# Mutations in a minibinder against a SUMO3-like protein

The target, small ubiquitin-related modifier 3-like: MSEDKPKEGVKTENDHINLKVAGQDGSVVQFKIKRHTPLSKLMKAYCERQGLSIRQIRFRFDGQPINETDTPAQLEMEDEDTIDVFQQQTGGSC

The starting minibinder, of 83 residues: PPFHRIVIAVADEPEDLEIAFRNIDRDPRIIDVIVLPRPASLYMRRLLMILSRRYGVRFDPLSEYMSREWEEVIRRLVRRALQ

Folding the sequences together gives this model.
Amino acid sequence: MSEDKPKEGVKTENDHINLKVAGQDGSVVQFKIKRHTPLSKLMKAYCERQGLSIRQIRFRFDGQPINETDTPAQLEMEDEDTIDVFQQQTGGSC
Amino acid sequence: PPFHRIVIAVADEPEDLEIAFRNIDRDPRIIDVIVLPRPASLYMRRLLMILSRRYGVRFDPLSEYMSREWEEVIRRLVRRALQ
């Protein structure tokens, strides 16, 4: 019996999308994240894995900076979209 | 492609852990790292290590500590992994 999954979101646990985070060194890290999860969780996880400080890098989607409270849904991200990572180059040490 | 893609699953809610592990069981090598709240006790940290070794995944903690709901799911997952 094929199950016709409810489409109205009564069970909302499967809204995950795959996002790619591309570093300037050519690395690509894929994240599985819900559309309503704050992207700050992704950014923190990326920094911890890469050994980077979140103060020293910037994340952009379609050339626009990503704010800590933004979600994939708010930025209208779709599956397999790419986030770009840049080093902050203005010498903001400390 | 010969390069390995690292897949990081962000578990926003406790149920996301069960979904992630169900997906690992169905298709090995689809999740390398699971991001979740920080374990609140040494006991919880040890339970995560059991899951990490059993399923071949790493856990990257966030700064906030996990609530009791997270701990209940982790205990349930460990029981299933050991039986």

The binder's first strand pairs with a target strand through backbone hydrogen bonds to Gln30 and Lys32. Alongside lie the target's nonpolar Val29, Phe31 and Ile33, a helix bearing Lys41, Ala45 and Arg49, and the positively charged Lys34. All structures and binding outcomes here are computational estimates, not measurements. Each mutant is made from, and compared with, the best sequence so far, called the working design.

## I19L

Ile19, in the binder's first helix, rests against target Glu13. With I19L, predicted binding weakens sharply, and no reliable complex emerges. Leucine has the same size but different branching, so shape may matter, although the original contact hardly explains so large a loss.

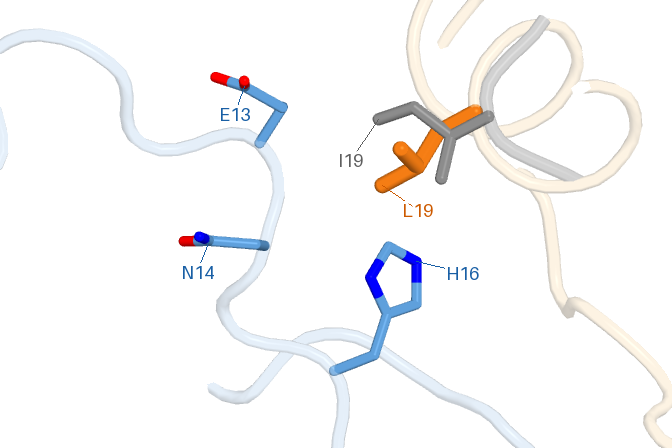
I19L overlaid on the earlier pose, with the old side chain gray, the new one orange, and target Glu13, Asn14 and His16 blue. Dashes in these pictures mark polar contacts in a single prediction; only those that persist from model to model count as bonds in the text.

## R5V, D12E and R58M

Binder Arg5 hydrogen-bonds to target Gln30 near Lys20, Asp12 touches target Thr37 and forms a salt bridge with Lys41, and Arg58 lies near target Arg49. The modelled effect is a far looser hold, with no dependable pose. Removing the arginines should ease repulsion, but the longer glutamate or a lost hydrogen bond may outweigh that relief.

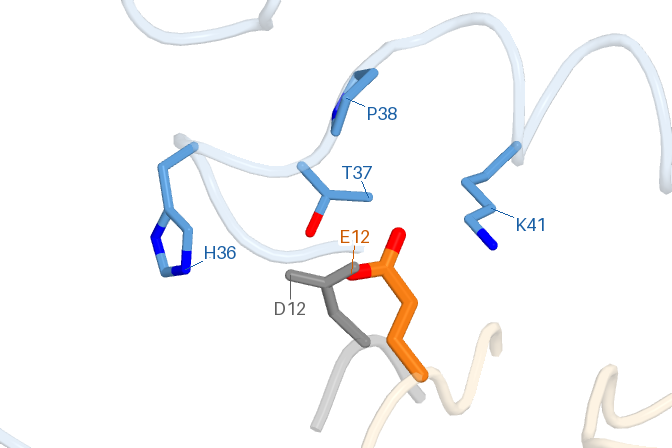
D12E beside target His36, Thr37, Pro38 and Lys41.

## V7E, D16T and S63E

Binder Val7 lies against target Gln30 and Lys32, Asp16 pairs with target Lys34, and Ser63 has no consistent partner. In the prediction, these mutations appear to compromise binding severely. The binder's placement becomes uncertain, perhaps because it loses both a strand-favoring valine and a salt bridge.

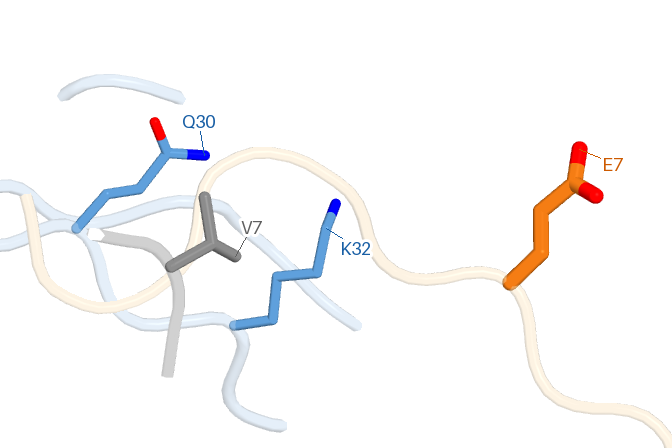
V7E overlaid on the earlier pose, with target Gln30 and Lys32.

## R5I, I6Q and V7K

Binder Arg5 contacts target Gln30, Ile6 touches target Arg49, and Val7 meets target Gln30 and Lys32. With these mutations, predicted binding improves, and this mutant becomes the working design.

Ile5 now packs against target Val28 and Val29. Gln6 keeps the backbone bond to Gln30 and hydrogen-bonds to Arg49, while Lys7 touches only Gln30. Trading a positive charge near target Lys20 for nonpolar packing plausibly helps, though the contributions cannot be separated.

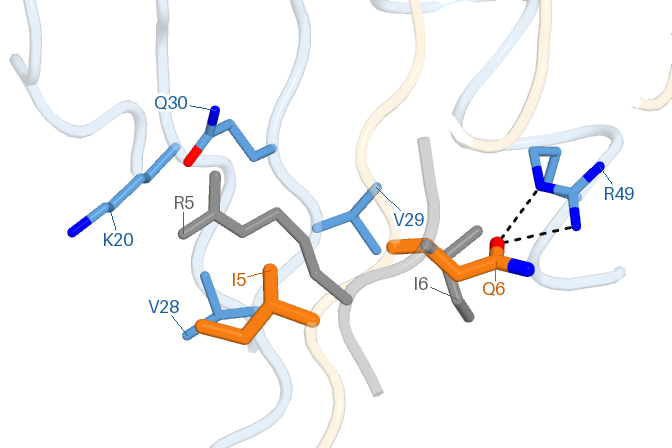
I6Q and R5I with target Lys20, Val28, Val29, Gln30 and Arg49.

## R22D

Arg22, in the binder's first helix, makes no lasting target contact. Reversing its charge leaves the computed hold neither tighter nor looser. Asp22 also lacks a partner, which probably explains the indifference. The working design keeps arginine.

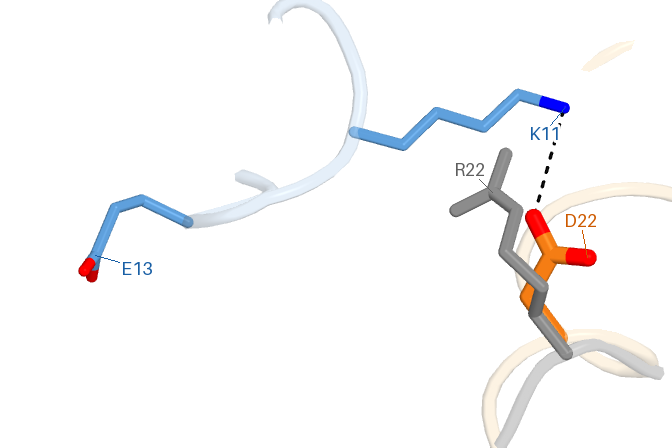
R22D with target Lys11 and Glu13.

## I8T

Binder Ile8 sits against target Val29 and Phe31 while its backbone bonds to Gln30 and Lys32. Computationally, I8T appears to impair binding greatly, leaving no credible pose. Threonine keeps the branched shape but is smaller and polar, so this patch likely needs a hydrophobic partner.

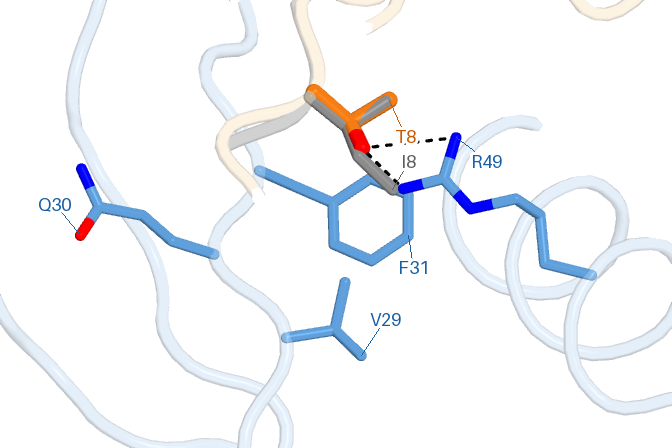
I8T among target Val29, Gln30, Phe31 and Arg49.

## I5H, I19H and L62R

Binder Ile5 covers target Val28 and Val29, Ile19 now meets target His16, and Leu62 grazes target Lys41. With these mutations, expected binding falls steeply, and new contacts cannot be assigned. Polar histidines may pack poorly, and arginine could repel Lys41.

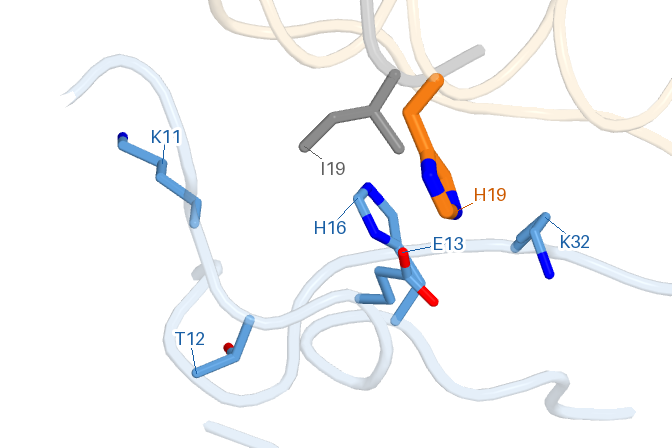
I19H with target Lys11, Thr12, Glu13, His16 and Lys32.

## Q6P, K7V and D60I

Target Arg49 has a hydrogen bond to binder Gln6 and a salt bridge to binder Asp60, while binder Lys7 touches target Gln30. The predicted effect is a much tighter hold, and all three mutations enter the working design.

Pro6 packs against Arg49 and retains the backbone bond to Gln30, since proline's carbonyl can still accept one. Restored Val7 regains target Lys32, and Ile60 lies across Ala45, Glu48 and Arg49 of the target helix. Binder Ile19 loses target His16. The helix may favor nonpolar packing over charge pairing here, but no mutation can be credited alone.

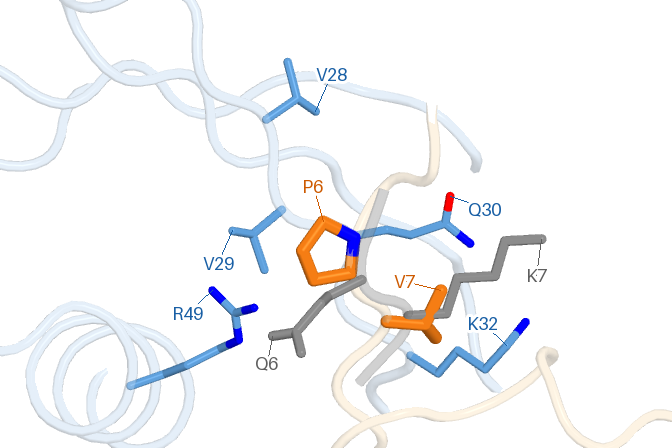
Q6P and K7V with target Val28, Val29, Gln30, Lys32 and Arg49.

## P6Y

Binder Pro6 contacts Gln30 on the target strand and Arg49 on its helix. In the model, P6Y appears to damage binding badly, and no convincing complex forms. Isoleucine, glutamine and proline have all been accommodated here, suggesting that an aromatic ring is too bulky.

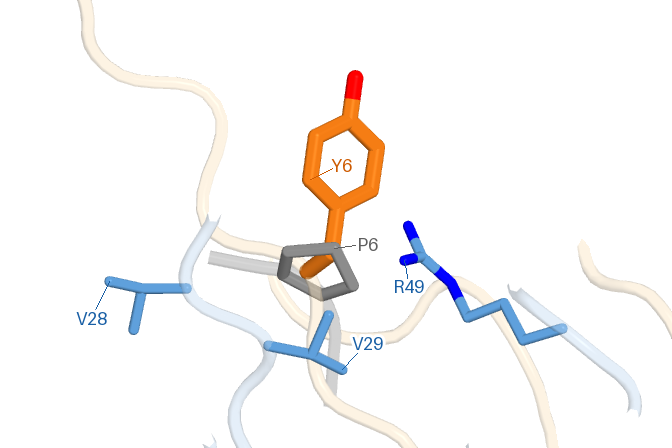
P6Y near target Val28, Val29 and Arg49.

## E13Q, D16A and I60H

Binder Glu13 and Asp16 form salt bridges with target Lys34, and Ile60 rests on the target helix. With these mutations, predicted binding weakens greatly and the pose is unresolved. Neutralizing the acids is a likely cost, and histidine may also disturb the helix contact.

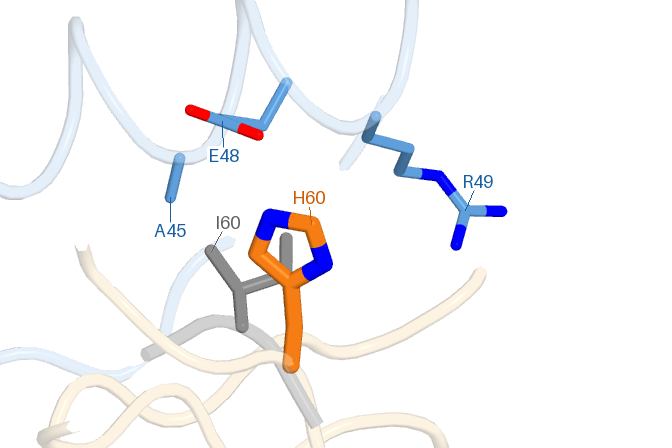
I60H with target Ala45, Glu48 and Arg49.

## I5L, P6W and V10Q

Binder Ile5 spans target Val28 to Gln30, Pro6 meets target Arg49, and Val10 packs against target Ile33 and Lys41. The computed hold becomes far looser, without a trustworthy pose. Tryptophan may crowd position 6, as tyrosine seems to, while glutamine brings polarity to a nonpolar contact.

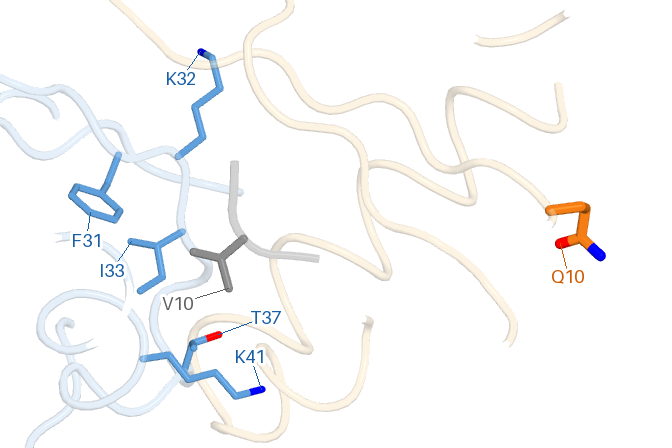
V10Q overlaid on the earlier pose, with target Phe31, Lys32, Ile33, Thr37 and Lys41.

## P6A, I19P and I60M

Binder Pro6 and Ile60 both touch target Arg49, and Ile19 is back against target Glu13. By prediction, this set appears to undermine binding heavily, leaving the binder's position unclear. Proline may distort the binder's helix, though altered packing at positions 6 and 60 could contribute.

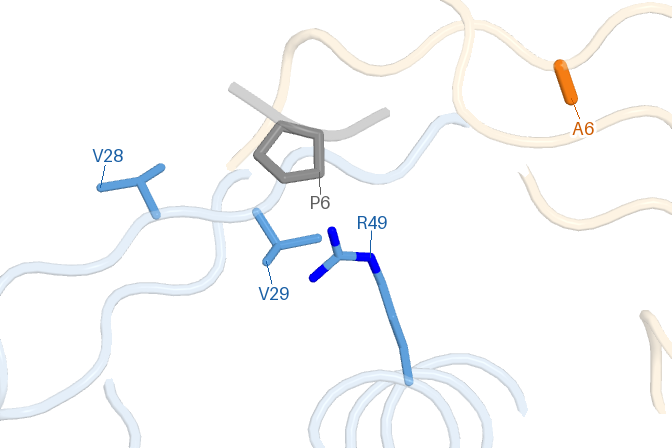
P6A overlaid on the earlier pose, with target Val28, Val29 and Arg49.

## D12N

Binder Asp12 hydrogen-bonds to target Thr37 and forms a salt bridge with Lys41. With D12N, predicted binding holds steady, and the working design keeps aspartate. Asn12 touches both partners and hydrogen-bonds to Lys41, suggesting that the charge is dispensable. Elsewhere, binder Ile30 gains target Lys32 and Ile60 loses target Ala45.

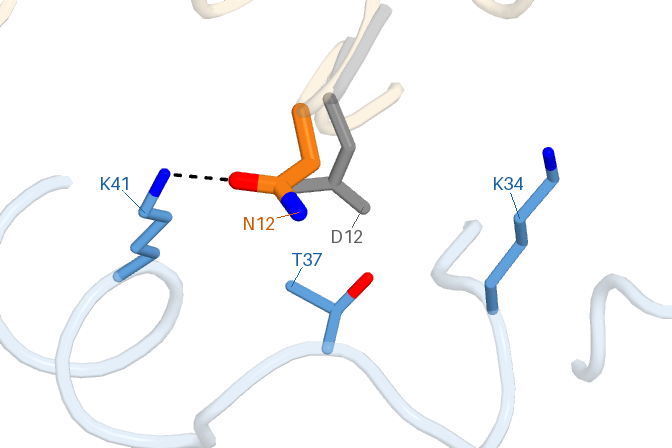
D12N beside target Lys34, Thr37 and Lys41.

## L62W

Leu62, in a binder loop, leans on target Lys41 and Lys44. The modelled effect of L62W is a looser hold. Trp62 retains only Lys41, and binder Ile60 loses target Ala45, so the large ring may unsettle neighboring packing.

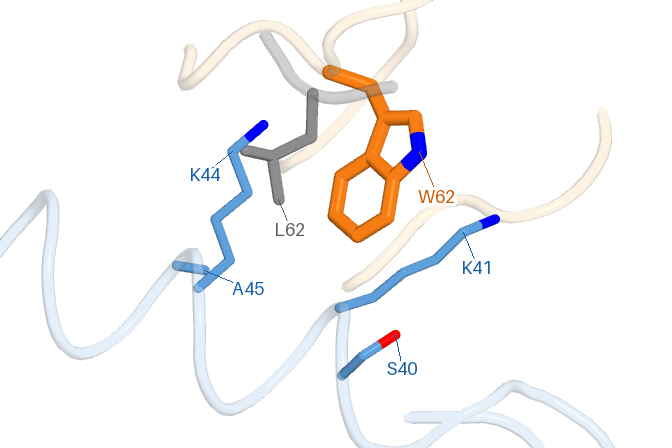
L62W with target Ser40, Lys41, Lys44 and Ala45.

## V7Q, D16N and V35W

Binder Val7 contacts target Gln30 and Lys32, Asp16 pairs with target Lys34, and Val35 just brushes target Ala45. In the calculation, these mutations appear to weaken binding drastically, and no pose is reliable. Tryptophan may collide with the target helix, although losing Val7 or the acid could also be responsible.

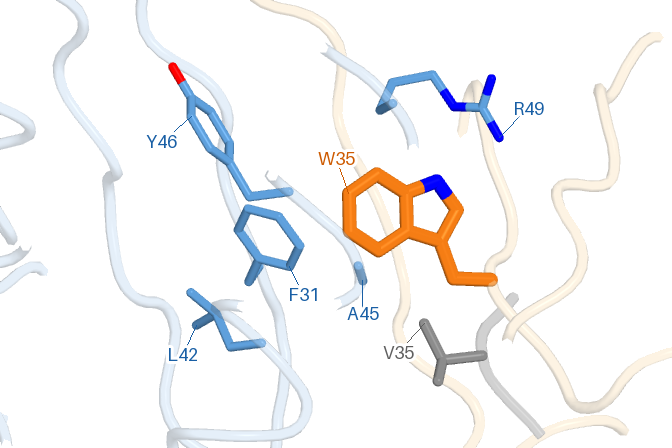
V35W with target Phe31, Leu42, Ala45, Tyr46 and Arg49.

## V33Y

Val33, on the binder's second strand, scarcely reaches target Arg49. With V33Y, predicted binding improves, and the mutation joins the working design. Tyr33 both packs against Arg49 and hydrogen-bonds to it, so its longer reach probably helps. Binder Glu15 also gains packing and a salt bridge with target Lys11.

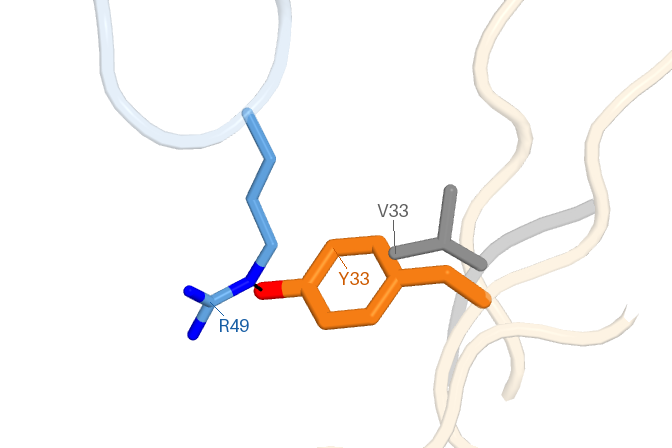
V33Y beside target Arg49.

## The final design

The best design overall is: PPFHIPVIAVADEPEDLEIAFRNIDRDPRIIDYIVLPRPASLYMRRLLMILSRRYGVRFIPLSEYMSREWEEVIRRLVRRALQ

It differs from the start by R5I, I6P, V33Y and D60I, and its predicted binding is far better, with a confidently modelled interface.

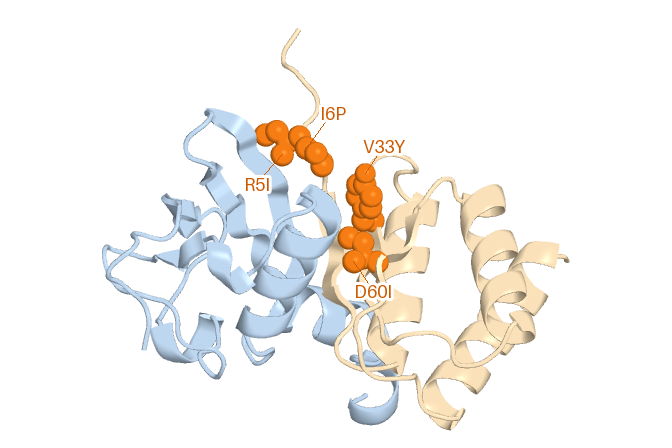
The final complex, with the target pale blue, the binder pale orange, and side chains that differ from the start as orange spheres.

## What this target wants

The predictions favor a binder strand paired with target Gln30 and Lys32 and lined with compact nonpolar side chains: Ile5 and Pro6 leading in, then Val7, Ile8 and Val10. Single mutations support positions 6 and 8 most directly. Against the target helix, they favor aliphatic residues at binder positions 60 and 62, with Tyr33 reaching target Arg49.

At the rim, binder Glu13 and Asp16 complement target Lys34, although neither is tested alone. Binder position 12 accepts aspartate or asparagine, while position 19 prefers isoleucine even to leucine.

The predictions disfavor aromatic bulk at binder positions 6 and 62 and a small polar residue at position 8. Less certainly, because the evidence comes from combined mutations, they argue against bulk at position 35, proline in the first helix, and removing the acids that face target Lys34.